# Nanobody variants against a Methylobacterium NusG-like protein

The target was a NusG-like N-terminal domain-containing protein from Methylobacterium.

Target sequence: MAQAAGEPNPVRWHAAVTNPGCELSVRDAMARRGVDTVLPMLRFWRVQNRKRIVAERPLMARVVLFGLDPSTQNVAGIYGLERIVRGASDRWAVLNQGEVQDLRMRILRGEFDATLRDSHPYIEVPPLIRHLVAIGALPYSATCTHSAAKRLGLKFKEVA

Starting nanobody, numbered sequentially along the chain: EVQLVESGGGLVQPGGSLTLSCAASGSSIRNYEMAWYRQAPGKKRELVAGISHTGNPYYMDSVKGRFTISRDNAKNSVYLQMNSLRAEDTAVYYCAAQPVSSTFVFYWGQGTLVTVSS

A model of the two together, with the target as the first chain:
């Protein structure tokens, strides 16, 4: 148990949809306000002008995950922020903290960095990504995830 | 750019406790996600615990309930309190820093050895 009596209100996790190409700038604006963020990036080799360079793109196009204390923090007025994902109740969808933590740990382990390996192992689709598909925040096919993964030779293991 | 120096490692008996410290210099850690990794002999380096720039900690299952990560931005330092130590916790422990503005740049300390032996 990581929480103790007398701690501040717990951080709640949500998904933001950004204008195209604004994922990093929205993440940075949130961070400047002290809002916690998760923005998974694919990292891969790309040939440009006969040189091999490192390139990056969001694992989930137009999606930034953020955690805030709603009693003291907000994300209002951030340029490039289009909307906050809503759940079935038309309130901001609340993401499972354990699933956010799982995704953060996968990022730190380098699971989405194709420059670290010569082979393309199957990896499990993160539970949070499946949840975001289920609530309509991402397309059913997870096209941004599958398309980016397929282009890089990353393969997601189907869940049995 | 940030430089990281770990300290606090040593020899301890099973069930004992140690506190590791990571002193940062060159830049404030305020805008860094901080983490502890460990590497046992003959094994790959593995994540142990991390703490976001806003202070939200997270732990691998193998250490949850026994280890506590914390940060003190005023002292530019990160700590790992290790309780109920076991032989399998024996490893070189590394502090790591990742800037919030970057998703893949990691700065590493040189490590501190923790040996748990009866």
């Amino acid at each position: 148990m990581a929480q103790a009596a007398g701690e501040p209100n717990p951080v709640r996790w949500h998904a933001a949809v950004t204008n195209p190409g604004c994922e990093l700038s929205v993440r940075d604006a949130m961070a400047r306000r002290g809002v916690d963020t998760v923005l998974p990036m694919l990292r891969f080799w790309r040939v440009q002008n006969r040189k091999r360079i490192v390139a990056e793109r969001p694992l989930m196009a137009r999606v930034v995950l953020f955690g805030l204390d709603p009693s003291t923090q907000n994300v209002a007025g951030i340029y490039g922020l289009e909307r906050i994902v809503r759940g079935a109740s038309d309130r901001w969808a609340v993401l499972n903290q354990g699933e956010v933590q799982d995704l953060r740990m996968r990022i730190l382990r380098g699971e989405f960095d194709a420059t670290l390996r010569d082979s393309h192992p199957y990896i499990e689709v993160p539970p949070l990504i499946r949840h975001l598909v289920a609530i309509g925040a991402l397309p059913y096919s997870a096209t941004c995830t599958h398309s980016a993964a397929k282009r890089l030779g990353l393969k997601f293991k189907e869940v049995a | 750019e940030v430089q990281l120096v770990e300290s606090g490692g040593g020899l301890v008996q099973p069930g004992g406790s140690l506190t590791l410290s990571c002193a940062a210099s060159g830049s404030s850690i305020r805008n860094y996600e901080m983490a502890w990794y460990r590497q046992a002999p003959g094994k790959k380096r593995e994540l142990v615990a991390g703490i976001s720039h806003t202070g939200n900690p997270y732990y691998m299952d193998s250490v949850k309930g026994r280890f506590t990560i914390s940060r003190d931005n005023a002292k530019n330092s990160v700590y790992l309190q290790m309780n109920s130590l076991r032989a399998e916790d024996t490893a070189v422990y590394y502090c790591a820093a990742q800037p919030v503005s970057s998703t893949f740049v990691f700065y590493w300390g040189q490590g501190t050895l923790v040996t748990v032996s009866s």

All structures and binding effects described here were computed, not measured.

## CDR2 and its neighbouring loops

The first variant carried Tyr58Phe in the binder's CDR2, where tyrosine lay against target Gln101, Arg104 and Leu108. It was far superior by the score and became the best design so far. Phenylalanine kept these helix contacts and added target Met105, while binder Met60 reached target Arg109 and the backbone of binder Ser101 hydrogen-bonded to target Arg27. A hydroxyl at the tip of the ring may have been poorly accommodated against this partly nonpolar surface.

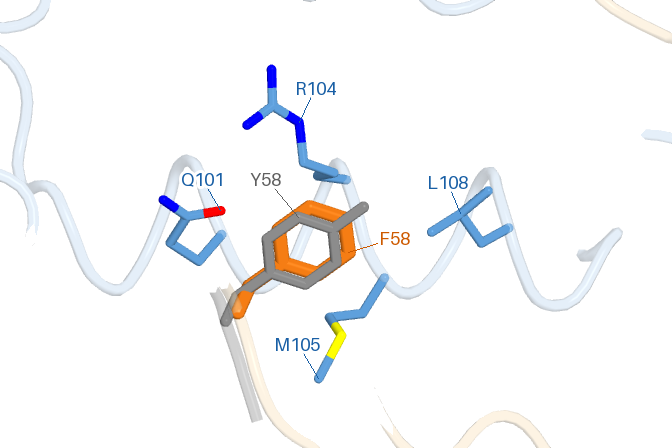
Tyr58Phe beside target Gln101, Arg104, Met105 and Leu108, with the old side chain gray, the new one orange and target residues blue. In every panel, a dashed line is a polar contact in that particular model; some don't hold up in repeat predictions, and the text doesn't count them.

Gln98Arg and Ser101Gly were combined in CDR3, where the glutamine grazed target Leu108 and the serine made its backbone bond to target Arg27. The predicted effect was negative, and neither was kept. Arg98 still only brushed Leu108, Gly101 had marginal contact with target Arg27 and Asp28, and binder Asn56 lost its hydrogen bond to target Asp36. Glycine may have loosened the loop, although the two effects could not be separated.

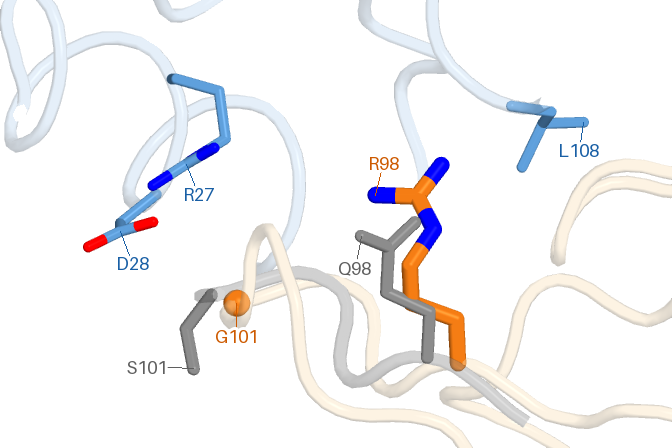
Ser101Gly and Gln98Arg with target Arg27, Asp28 and Leu108.

Arg30Ser replaced a CDR1 residue that had no persistent contact with the target. Predicted binding was essentially unchanged, and arginine was retained. Serine made no lasting contact either, suggesting that this position lay outside the interface.

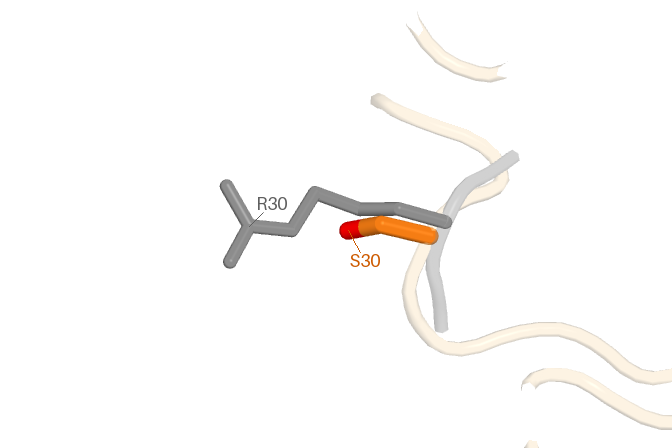
Arg30Ser, with no target residue near enough to be drawn.

The next variant paired Asn56Val, at the CDR2 residue hydrogen-bonded to target Asp36, with Gln98Trp, at the fringe of target Leu108. The pair was predicted to impair binding severely and was dropped. No reliable binding orientation emerged. Valine's side chain cannot hydrogen-bond and tryptophan adds considerable bulk, so either could have been responsible.

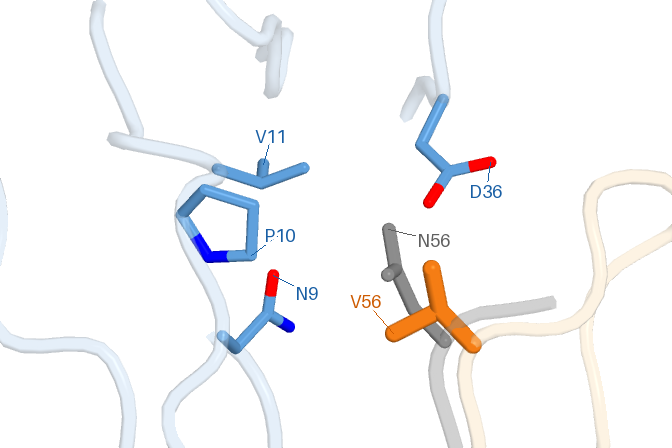
Asn56Val with target Asn9, Pro10, Val11 and Asp36.

Ile51Phe altered a CDR2 residue without a stable target contact. This variant was far inferior by the score and was set aside. It could not be placed on the target with confidence. Isoleucine here usually points into the nanobody's own core, so a larger ring may have distorted the base of the loop.

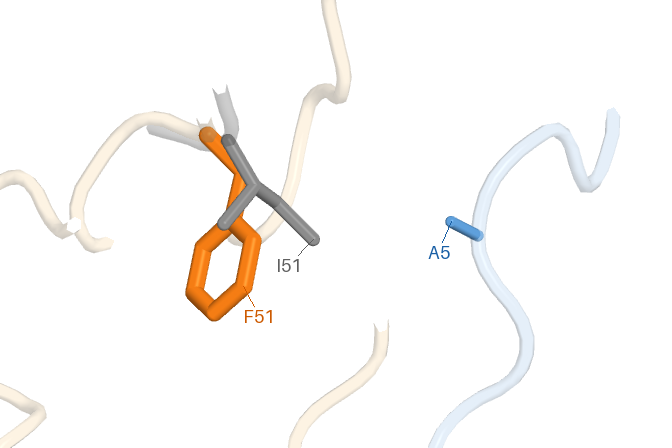
Ile51Phe with target Ala5.

## CDR2 along target Ala31 to Asp36

His53Asn replaced a binder histidine that rested on target Ala31 and hydrogen-bonded to its backbone. The substitution was predicted to impair binding, so histidine stayed. Asparagine held no steady contact, probably because it was too short to make the same bond and had no ring to lay against the alanine.

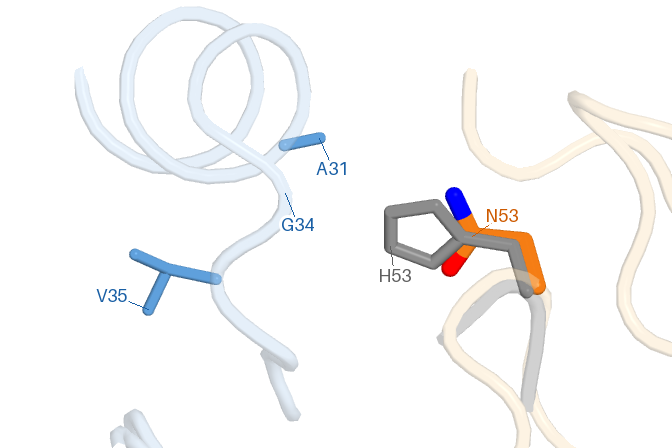
His53Asn with target Ala31, Gly34 and Val35.

At the adjacent binder position, Thr54Val changed a residue packed against target Gly34 and Asp36. The predicted effect was positive, making this the best design so far. Valine touched the same residues, so the contacts alone did not explain the gain. Exchanging a hydroxyl for a methyl group preserves the branched shape and may have made the side chain easier to bury.

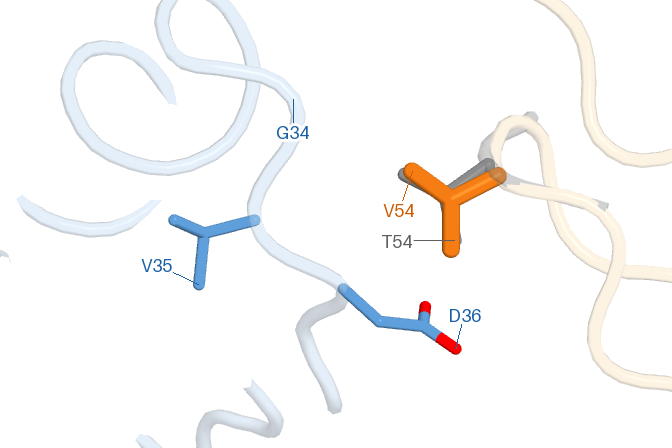
Thr54Val with target Gly34, Val35 and Asp36.

Ser52Asp was then made at a binder serine that hydrogen-bonded to target Asp36. By the score, the variant was far inferior, and it was discarded. Its position on the target was uncertain. A carboxylate here would probably have turned a hydrogen bond into repulsion between negative charges.

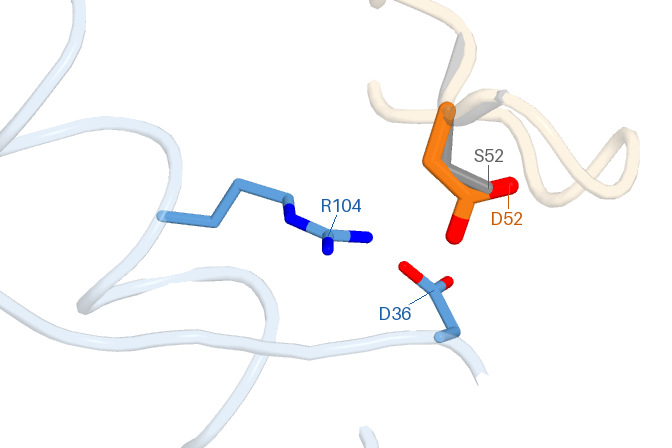
Ser52Asp laid onto the earlier design's pose, with target Asp36 and Arg104.

## The CDR3 and CDR1 contact surfaces

Val100Asp changed a CDR3 residue that sat against target Ala31. The predicted effect was strongly negative, and valine was retained. Aspartate formed a salt bridge with target Arg27 but also came close to the like charge of target Asp28. Binder His53 lost its packing against Ala31, binder Ser101 its bond to Arg27, and binder Thr103 its contact with target Met41. The new ion pair apparently could not offset the repulsion and these wider losses.

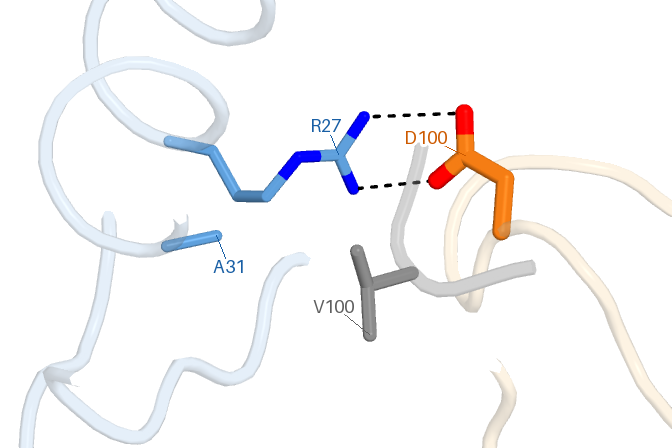
Val100Asp with target Arg27 and Ala31.

Ser101Arg replaced the binder serine whose backbone bonded to target Arg27. It proved inferior by the score and was not carried forward. Arginine preserved that bond and added both packing and a salt bridge with target Asp28, so the contacts did not account for the result. Immobilising and desolvating a long, charged side chain may have cost more than it returned.

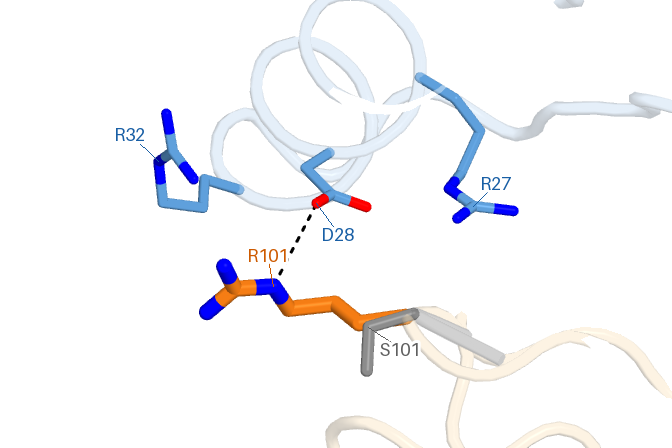
Ser101Arg with target Arg27, Asp28 and Arg32.

In CDR1, Glu33Lys reversed the charge of a residue that formed a salt bridge with target Arg104. It was predicted to impair binding greatly, and glutamate stayed. Lysine found no stable partner on the target, consistent with the loss of an important ion pair and with repulsion from the arginine.

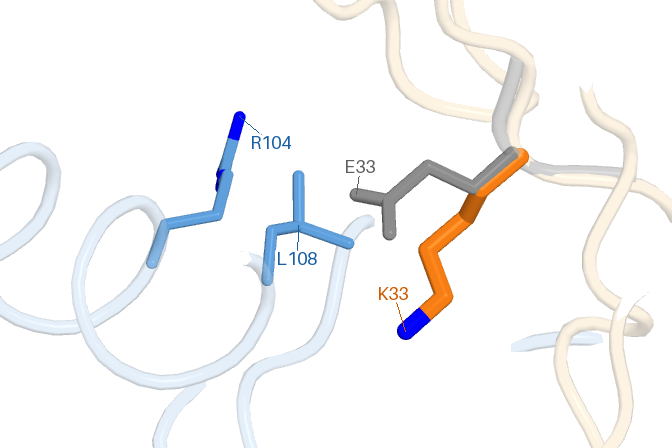
Glu33Lys with target Arg104 and Leu108.

Phe104Met exchanged the CDR3 ring that lay against target Met41, Arg43, Glu56 and Asp113. The predicted effect was negative, leaving the best design so far unchanged. Methionine touched target Arg43, Val54 and Glu56 but no longer Met41 or Asp113. Binder Thr103 gained a hydrogen bond to target Glu56, while binder Ser101 lost its bond to target Arg27. A flexible chain probably filled this site less well than a flat ring.

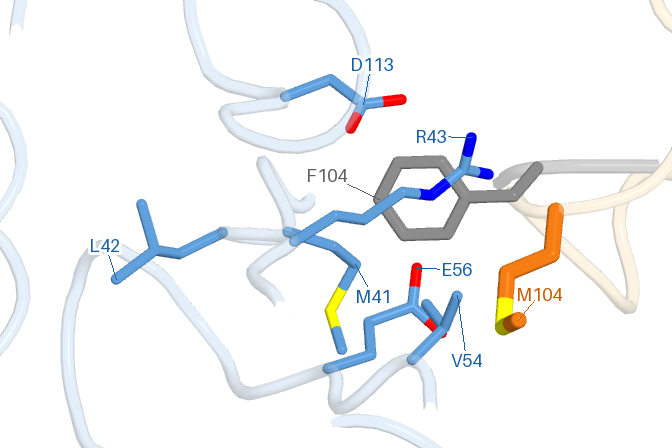
Phe104Met with target Met41, Leu42, Arg43, Val54, Glu56 and Asp113.

Phe104Tyr added a hydroxyl to the same binder ring in that site. The variant was inferior by the score, and phenylalanine remained. Tyrosine kept only the contact with target Arg43, suggesting that the hydroxyl lacked room or a partner and displaced the ring.

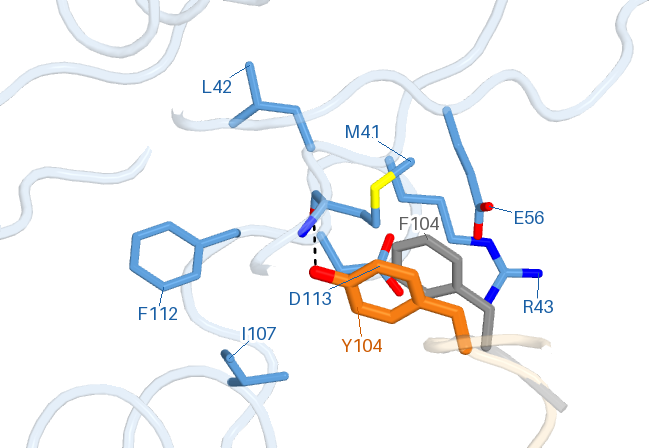
Phe104Tyr with target Met41, Leu42, Arg43, Glu56, Ile107, Phe112 and Asp113.

## The CDR2 face and the interface rim

Ser52Tyr put an aromatic residue in place of the CDR2 serine bonded to target Asp36. A large negative effect on binding was predicted, and the variant was rejected. No dependable model of the complex resulted. Tyrosine carries its hydroxyl much farther from the backbone, and together with Ser52Asp this suggested a need for a small, neutral hydrogen-bond donor.

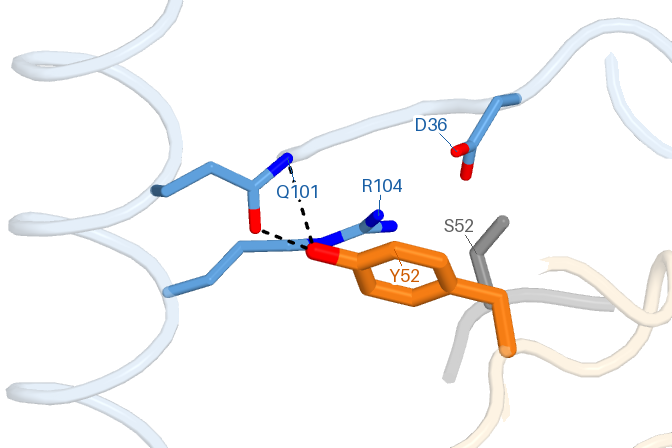
Ser52Tyr with target Asp36, Gln101 and Arg104.

Asn31Phe in CDR1 and Ser102Glu in CDR3 were introduced together, both at positions without persistent target contacts. They were predicted to improve binding, and the variant became the best design so far. Binder Phe31 lightly touched target Ala31 and Arg32, whereas Glu102 had no steady partner. Such sparse contacts did not explain the gain, and neither substitution could be credited alone.

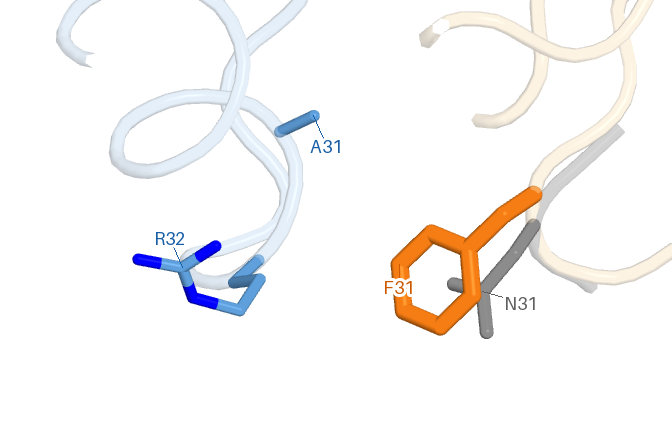
Asn31Phe with target Ala31 and Arg32.

Phe58Ser replaced the CDR2 ring that covered target Gln101, Arg104, Met105 and Leu108. The predicted effect was roughly neutral, and phenylalanine was kept. Serine hydrogen-bonded to Gln101 and contacted Met105, which binder Met60 now also touched. Meanwhile, binder Glu33 approached the like charge of target Asp36, and binder His53 lost its bond to the target Ala31 backbone. Gains and losses may have balanced. Because the ring proved dispensable, the earlier benefit of Tyr58Phe plausibly came more from removing an ill-fitting tyrosine than from extra packing.

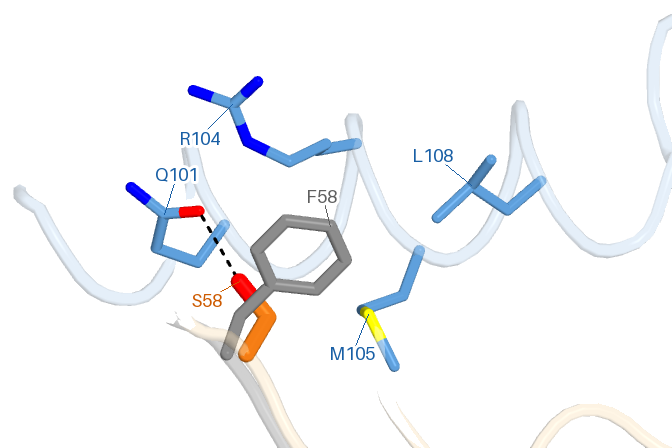
Phe58Ser with target Gln101, Arg104, Met105 and Leu108.

His53Lys was combined with Pro57Asn in CDR2. The histidine both packed against and hydrogen-bonded to target Ala31, while the proline had no lasting target contact. This combination was far inferior by the score and was not adopted. Lysine kept the packing without the bond, Asn57 made no steady contact, and the salt bridge from binder Glu33 to target Arg104 disappeared. The lost polar interactions probably mattered, but either substitution could have shifted the loop.

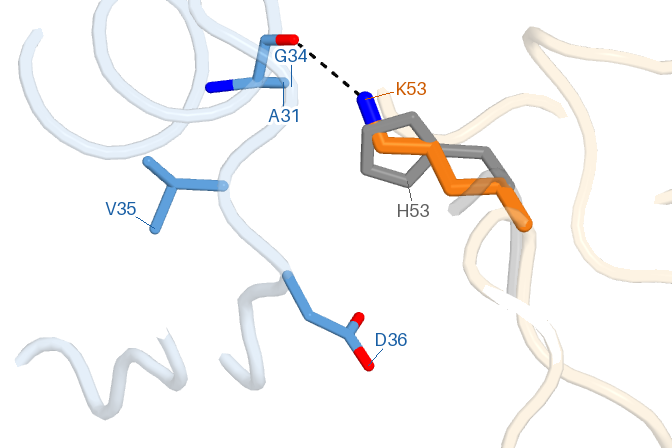
His53Lys with target Ala31, Gly34, Val35 and Asp36.

Phe31Leu changed the CDR1 residue that skimmed target Ala31 and Arg32. The variant was about equal by the score, so phenylalanine stayed. Leucine brushed only Ala31, implying that an aromatic ring was not required at this rim position.

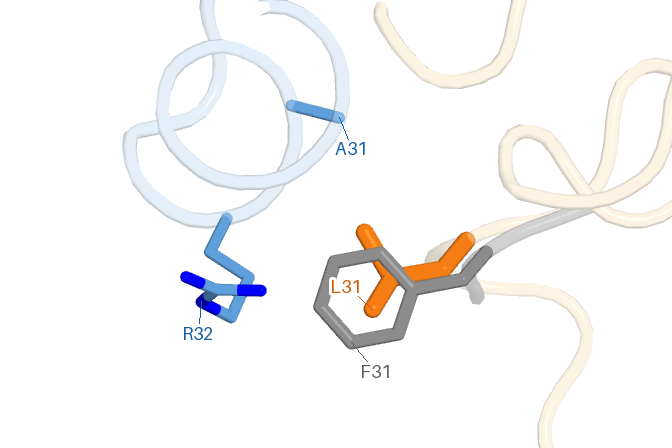
Phe31Leu with target Ala31 and Arg32.

## The interface as a whole

The best design overall carried Asn31Phe, Thr54Val, Tyr58Phe and Ser102Glu. It was far superior to the starting nanobody by the score, and its interface was predicted with confidence.

Final sequence: EVQLVESGGGLVQPGGSLTLSCAASGSSIRFYEMAWYRQAPGKKRELVAGISHVGNPFYMDSVKGRFTISRDNAKNSVYLQMNSLRAEDTAVYYCAAQPVSETFVFYWGQGTLVTVSS

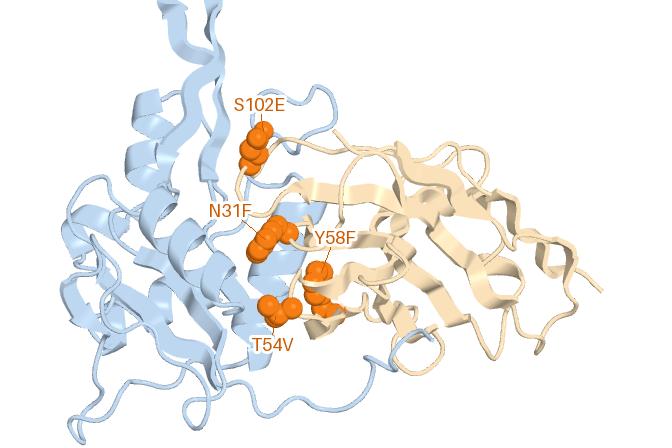
The final complex, with the target pale blue, the binder pale orange and side chains that differ from the start shown as orange spheres.

The predictions favoured a binder with closely matched polar contacts. These were an acidic residue at position 33 facing target Arg104, a small neutral donor at 52 facing target Asp36, and histidine at 53 reaching the target Ala31 backbone. Binder Asn56 bonded to target Asn9 and Asp36, although it was never varied alone.

Around these contacts, the predictions preferred nonpolar binder side chains: valine at 54 and 100, and phenylalanine at 104 against the target strand bearing Met41 and Arg43. Position 58 accepted phenylalanine or serine. Binder Tyr37, Leu47, Met60 and Phe106 engaged the target helix around Leu108 but were not tested, while positions 30 and 31 tolerated change.

The predictions disfavoured tyrosine at binder positions 58 and 104, methionine at 104, added bulk at 51 or 52, negative charge at 52 or 100, and positive charge at 33 or 101. A new salt bridge to target Arg27 or Asp28 was not enough to improve predicted binding.